Designing a nanobody against immunity protein Imm6

The target is the immunity protein Imm6 from Clostridium, or possibly one domain of it. The binding site is mostly helical, with some loop residues, and mixes nonpolar and acidic side chains.

Target sequence: MIIKLDGICENGKAAVALIMSEITLNSIEQHNTEYKFCRDAIDMCWEWLEGGNVNKYEICSLIANDNKCLADITSNTEDDKLGNKYGTIMISVSYVAWQAYNKENNYHYPQYLEIIDDEYLVELIKDLIEIDKFITEEI

Starting nanobody: QVQLVESGGGLVQPGGRLRLSCAASGFIFSFYEMQWYRQSPGTERELVAAIRPFSGRTDYGDSVKGRFTISRDNAKTTVYLEMNSLKPEDTATYYCSAGVVAVQYWGRGTQVTVSS

The two are predicted to dock like this:
């Protein structure tokens, strides 16, 4: 499958990443321990995108910090399918953080964001299409 | 459960060659940068080679550039290290690693010994 980002502005690309995270979160049952954290993380990213009072450092703290973060949630989840969903959300949030740096013309990223580029957005879309096929067929 | 299992280590003479493999499971392999590190007794662990997801761009430590080649096979969820023109200085435990953003996983390592 070929997915092209031509003609999508940078804010539009960030919105696409957040839509991928919303679809991923919707596939996680709300009683899961980390659901609320993921919900709040995605909400903070939307607030940033919509011009709210959220800065790039606050988005980065959702990804990695000494307390609770998406990286630890991802790596500590033993169930592979659930862990992969948390990892997908982490990657989506990381793409938004990367765009937040770029929007300020700040290219001194935290080391863990240096891997992020538009290819991740393309691959998030591809990965989610495969998940959606499986969900749809189980109905 | 994430697993990284290295194989292909052993004893080889100077000037020899070896091929290391690392079989990966428990994560979406195609999203991860795959890496080889090595560590000799009394030294810090050092990056040997890395291969990016998607583009497949590679990076090498200065001491192995031109002699070692990293590659990946996403269909087999396996990363390789081709080691040529081996020197006694390449003697180390070699570790497979997988990373994405702030997540990093490690294998248990495989021993490579280059000795007359």
């Amino acid at each position: 499958m070929i997915i092209k980002l031509d003609g999508i502005c940078e804010n539009g690309k960030a919105a696409v990443a957040l839509i991928m995270s919303e679809i991923t979160l919707n596939s996680i049952e709300q009683h899961n321990t980390e659901y609320k954290f993921c919900r709040d993380a995605i909400d903070m990213c939307w607030e940033w995108l919509e011009g709210g009072n959220v800065n790039k450092y606050e988005i980065c703290s959702l990804i990695a910090n000494d307390n609770k973060c998406l990286a630890d949630i991802t790596s500590n989840t033993e169930d592979d399918k659930l862990g992969n969903k948390y990892g997908t959300i982490m990657i989506s949030v990381s793409y938004v953080a990367w765009q937040a740096y770029n929007k300020e013309n700040n290219y001194h990223y935290p080391q863990y964001l240096e891997i992020i580029d538009d290819e991740y957005l393309v691959e998030l879309i591809k990965d989610l299409i495969e998940i959606d096929k499986f969900i749809t067929e189980e109905i | 459960q994430v697993q990284l299992v290295e194989s292909g280590g052993g004893l080889v003479q100077p000037g020899g060659r070896l091929r290391l493999s690392c079989a990966a499971s428990g994560f979406i392999f195609s999203f991860y940068e795959m890496q080889w590190y090595r560590q000799s007794p009394g030294t810090e662990r050092e990056l040997v080679a890395a291969i990016r997801p998607f583009s497949g761009r590679t990076d090498y430590g200065d001491s192995v550039k031109g002699r070692f080649t990293i590659s990946r096979d996403n269909a087999k969820t396996t990363v390789y290290l081709e080691m040529n023109s081996l020197k006694p200085e390449d003697t180390a435990t070699y570790y497979c690693s997988a990373g994405v953003v702030a997540v990093q996983y490690w294998g248990r390592g495989t021993q490579v010994t280059v000795s007359s």

All structures and binding outcomes here are computed predictions, and none comes from an experiment. Residues are numbered sequentially along each chain, not by an antibody scheme. Every replacement is in the nanobody, whose binding loops are CDR1, CDR2 and CDR3. Each variant is made from and compared with the parent, the best design up to that point.

Should I expect F27G with Y105F to boost binding?

Prediction: No, expect a steep decline. In CDR1, position 27 only grazes the target with either residue, and in CDR3, position 105 keeps touching target S75. Elsewhere, binder Q1 and R52 lose hydrogen bonds to target D80 and I115. Glycine may loosen CDR1, but the two effects cannot be separated.

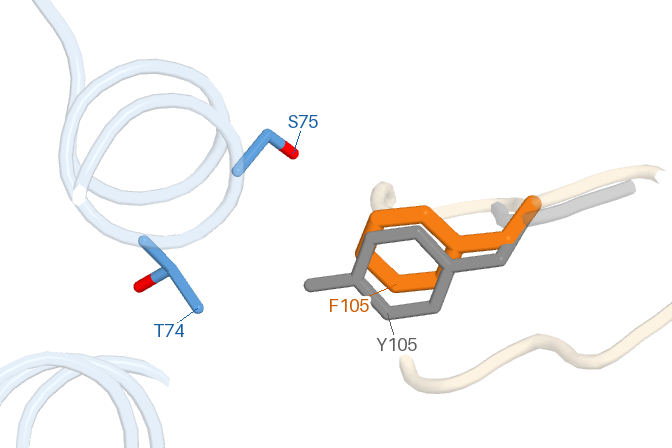
Y105F beside target T74 and S75, with the old side chain gray, the new one orange and target residues blue. Each close-up shows one of several predicted models, with close polar atoms joined by dashes; the text counts only contacts that most of the models share.

Is the V100M variant an improvement over the parent?

Prediction: No, it's a step backward. This CDR3 valine rests against target I91 and Y120. Methionine keeps I91 but trades Y120 for G87, and binder R52 loses its salt bridge to target D117. The longer chain probably fits less neatly.

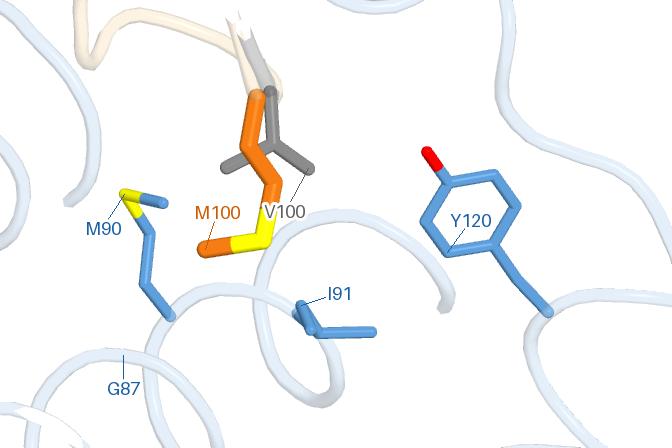
V100M with target G87, M90, I91 and Y120.

Is F54Y an upgrade for binding?

Prediction: No, it's a downgrade. The CDR2 phenylalanine lies against target E119, Y120 and E123, whereas tyrosine touches only the glutamates. The added hydroxyl may shift the ring away from Y120.

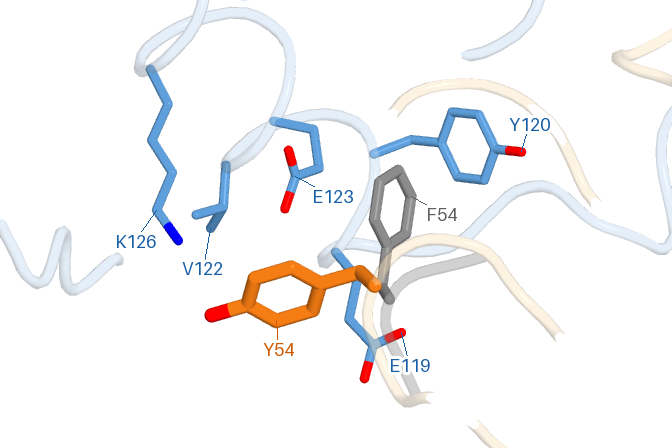
F54Y with target E119, Y120 and E123.

Should I expect V103G to strengthen binding?

Prediction: No, expect a sharp drop. This CDR3 valine nestles against target A71, T74 and M90. With glycine, the nanobody has no reliable modelled placement, suggesting that this nonpolar contact helps anchor it.

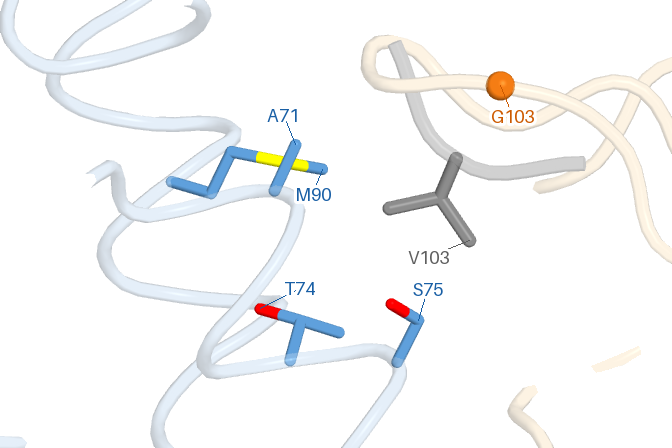
V103G, overlaid on the parent's pose, with target A71, T74, S75 and M90.

Does the V101G variant improve on the parent?

Prediction: No, it's a long step backward. Valine here in CDR3 fills the space among target M90, S94, Y112 and I116. Glycine merely brushes Y112, probably leaving a gap that a new contact between binder E33 and target I115 cannot offset.

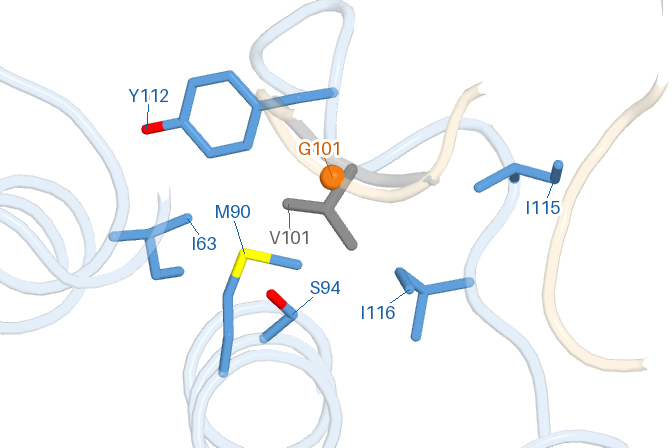
V101G with target M90, S94, Y112 and I116.

Is S55N an upgrade over the parent?

Prediction: Yes, it's an upgrade, and N55 is carried forward. The CDR2 serine hardly reaches target E119, and asparagine makes no consistent contact in this variant. Binder F31 gains packing against target Y120, but binder P53 loses it, and R52 gives up its hydrogen bond and salt bridge. These contacts do not explain the gain.

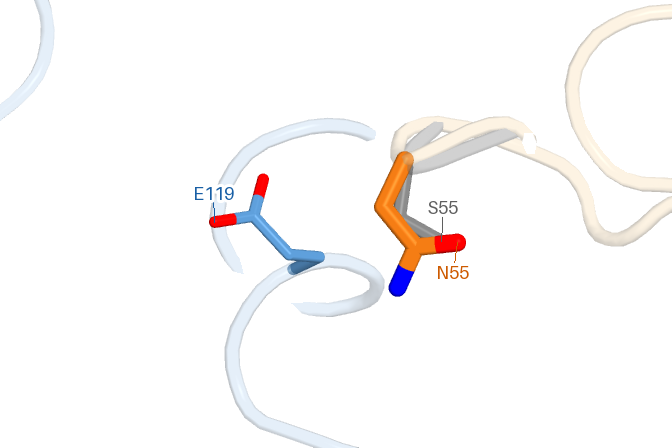
S55N beside target E119.

Should I expect V101I to boost binding?

Prediction: No, expect a large decline. Isoleucine keeps this parent's contacts with target M90, S94 and Y112 and adds I116, while neighboring binder V100 loses target Y120. One extra carbon may be enough to crowd the site and shift CDR3.

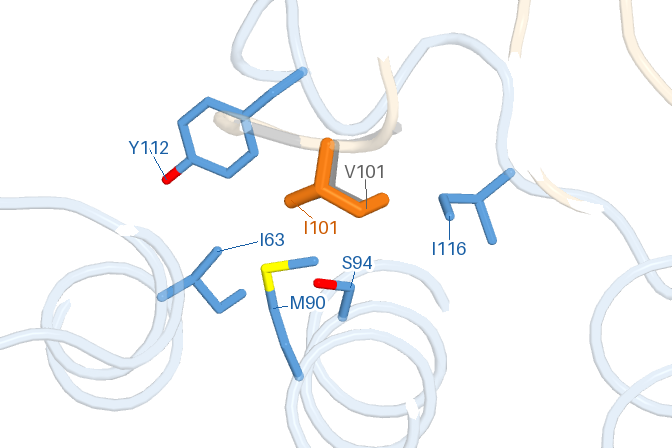
V101I with target M90, S94, Y112 and I116.

Is the variant with S30R and F31R an improvement?

Prediction: Yes, an improvement, and both CDR1 arginines are kept. S30 has no lasting contact, whereas R30 forms salt bridges with target E123 and D127. F31 lies against target I91, Y120, E123, L124 and D127. R31 retains the I91 contact and a backbone hydrogen bond to Y120, and adds a hydrogen bond to T88 and a salt bridge to D127. Positive charge plausibly suits this acidic patch, though neither replacement can be credited alone.

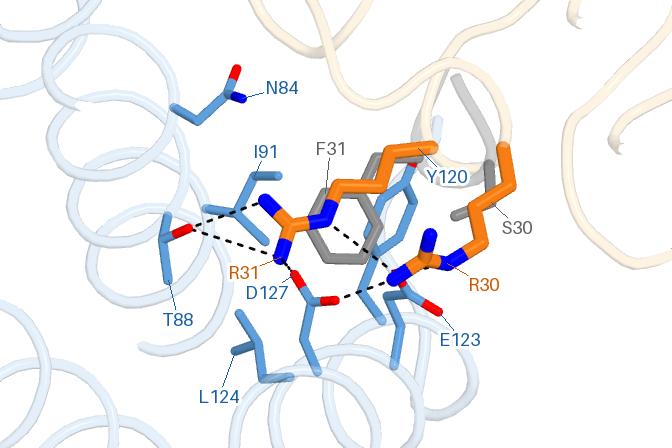
S30R and F31R with target T88, I91, Y120, E123 and D127.

Is F54L an upgrade for binding?

Prediction: No, it's a downgrade. Leucine touches the same target residues as phenylalanine, E119, Y120 and E123, so the contacts offer no explanation. Taken with the tyrosine variant, this suggests a preference for a flat, wholly nonpolar ring.

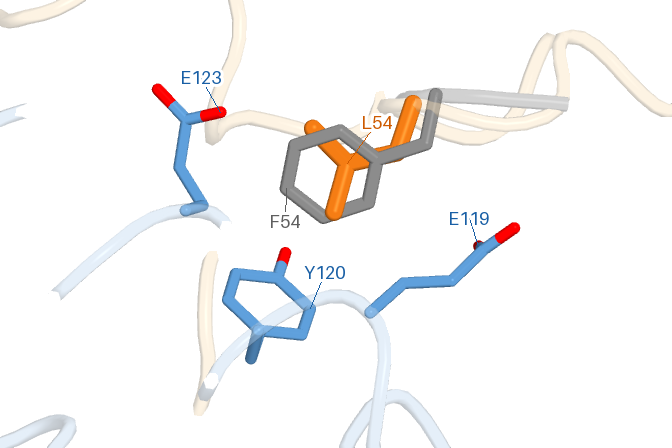
F54L with target E119, Y120 and E123.

Should I expect A102P to help binding?

Prediction: No, expect a steep decline. This CDR3 alanine touches only target Y112, and proline adds I63, A64 and A71. However, binder V101 loses target M90 and S94, and binder Y105 loses target S75. Proline's constrained backbone may pull its neighbors out of place.

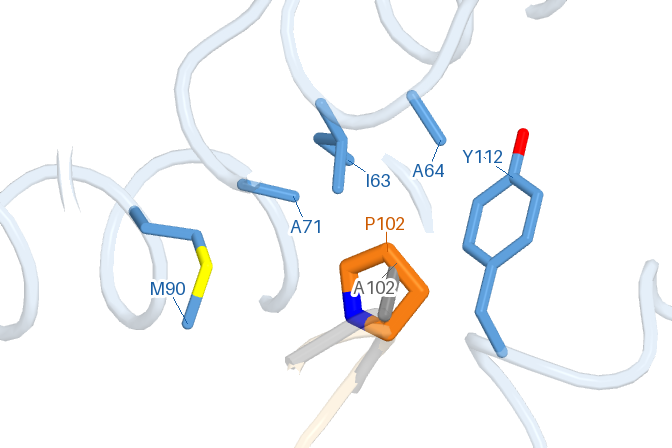
A102P with target I63, A64, A71 and Y112.

Does the A102Y variant improve on the parent?

Prediction: Yes, it's an improvement and becomes the parent. Tyrosine keeps target Y112 and extends to A64 and A71, while binder I28 and R31 gain packing against target E138 and T88, respectively. The ring seems to cover more surface without disturbing its CDR3 neighbors.

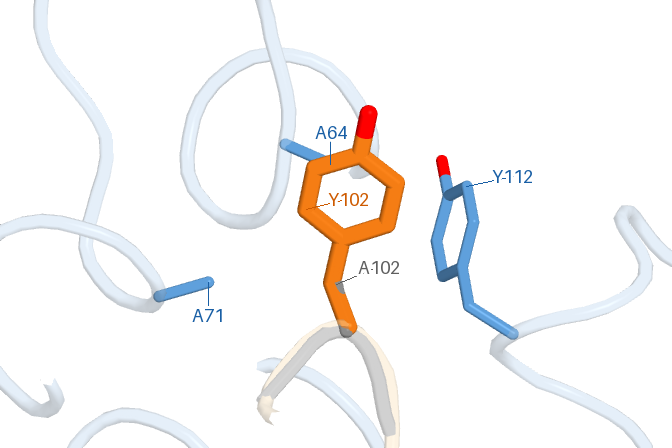
A102Y with target A64, A71 and Y112.

Is V101R with Y102W an upgrade?

Prediction: No, it's a major downgrade. The parent's valine and tyrosine sit against a largely nonpolar stretch that includes target M90, Y112 and A71, but the variant finds no dependable pose. A long, charged residue probably suits the tight space at 101 poorly, and tryptophan's own effect is unknown.

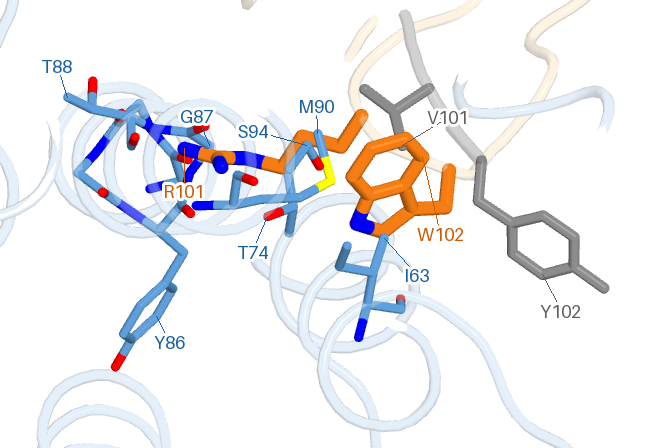
V101R and Y102W, overlaid on the parent's pose, with target residues including I63, T74, M90 and S94.

Should I expect R31I to boost binding?

Prediction: No, expect a sharp decline. In this parent, R31 touches target T88, I91 and F134, hydrogen-bonds to T88 and Y120, and pairs with D127. With isoleucine, no convincing complex emerges. It lacks arginine's charge and, perhaps as important, the reach of either arginine or the original phenylalanine.

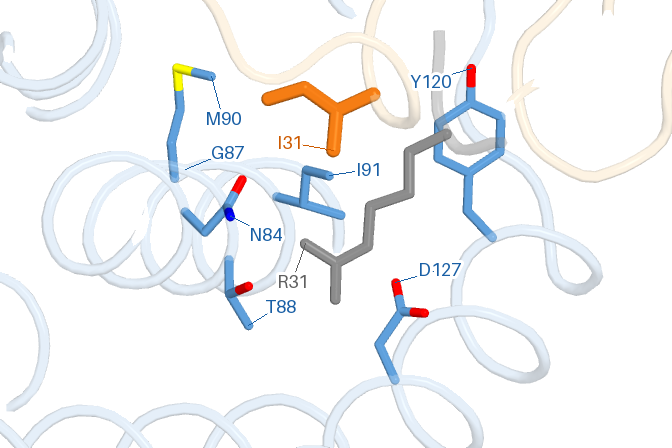
R31I with target T88, I91, Y120 and D127.

Is the variant with R52I and V100I an improvement?

Prediction: No, it's a big step backward. In CDR2, R52 hydrogen-bonds to the backbone of target I115 and forms a salt bridge with D117, while isoleucine makes no stable contact. I100 keeps valine's partners, target I91 and Y120, but binder V101 loses target S94 and I116. Lost polar contacts and crowding in CDR3 could both contribute.

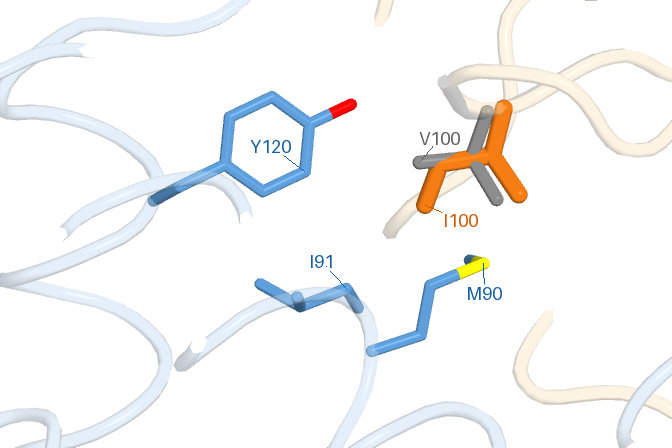
V100I with target M90, I91 and Y120.

Is R52E an upgrade over the parent?

Prediction: No, it's a severe downgrade, with no trustworthy pose. Glutamate cannot reproduce arginine's bonds to target I115 and D117, and its negative charge is probably repelled by D117 and nearby glutamates.

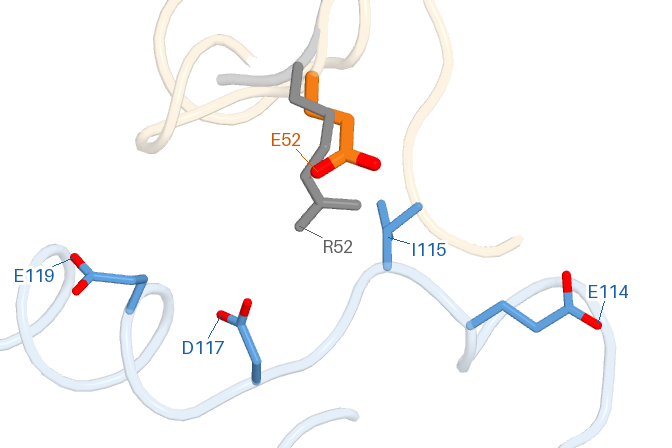
R52E with target E114, I115, D117 and E119.

Should I expect V103F to strengthen binding?

Prediction: No, expect a large drop. Valine's contacts with target A71, T74 and M90 give way to an uncertain placement of the nanobody. Since glycine also fares badly, this spot appears to need a nonpolar side chain of modest size.

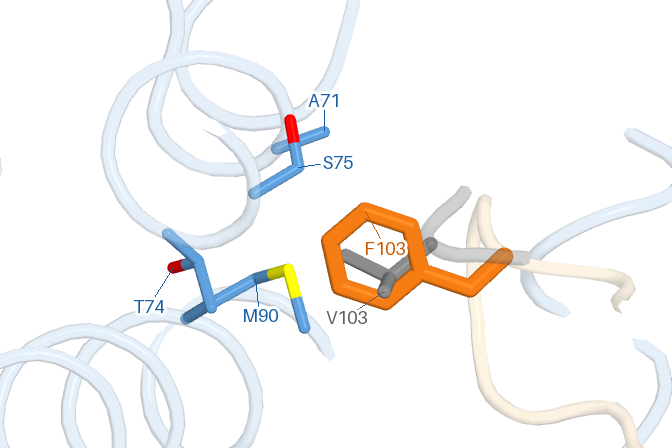
V103F with target A71, T74, S75 and M90.

Does the N55D variant improve on the parent?

Prediction: No, it's a step backward. In this parent, N55 touches and hydrogen-bonds to target E119. Aspartate holds no steady contact, plausibly because the two negative charges repel. Binder I28 also loses target F134 and E138, and binder R31 loses target I91.

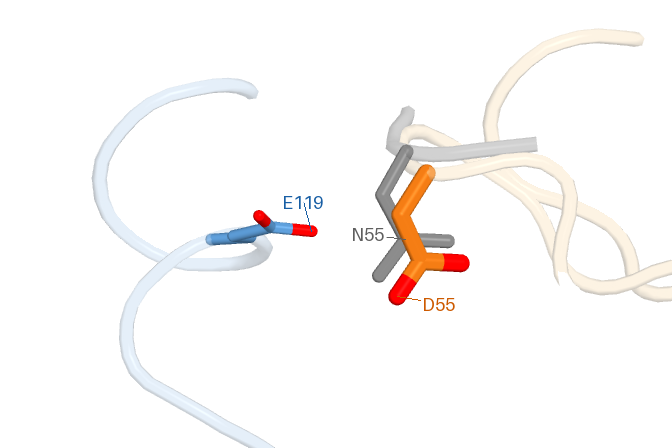
N55D beside target E119.

The best design overall carries S30R, F31R, S55N and A102Y. It is predicted to bind far better than the starting nanobody, with a confidently modelled interface.

Final sequence: QVQLVESGGGLVQPGGRLRLSCAASGFIFRRYEMQWYRQSPGTERELVAAIRPFNGRTDYGDSVKGRFTISRDNAKTTVYLEMNSLKPEDTATYYCSAGVVYVQYWGRGTQVTVSS

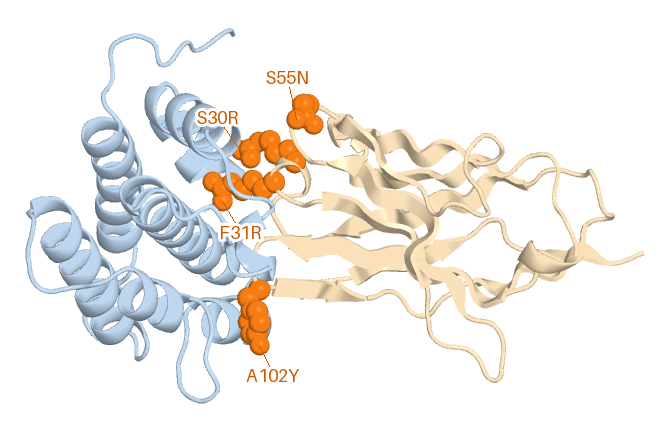
The final complex, with the target pale blue, the nanobody pale orange and side chains that differ from the start as orange spheres.

What does this target want from a binder? The predictions favor a closely fitted nonpolar CDR3. Valines suit binder positions 100 (against target I91 and Y120), 101 (against M90, S94, Y112 and I116) and 103 (against A71, T74 and M90). Position 102 has room for a tyrosine that spans target A64, A71 and Y112.

Around that core, the predictions favor positive or neutral partners for the target's acidic residues: binder R30 and R31 at target D127, binder R52 at target D117, and binder N55 at target E119. At binder position 54, phenylalanine against target Y120 is preferred to tyrosine or leucine.

The predictions argue against enlarging the three CDR3 valines, glycine at 101 or 103, proline at 102, isoleucine at 31 and negative charge at 52 or 55. They also show that a replacement can touch more of the target and still fare worse, so its neighbors' contacts deserve as much attention as its own.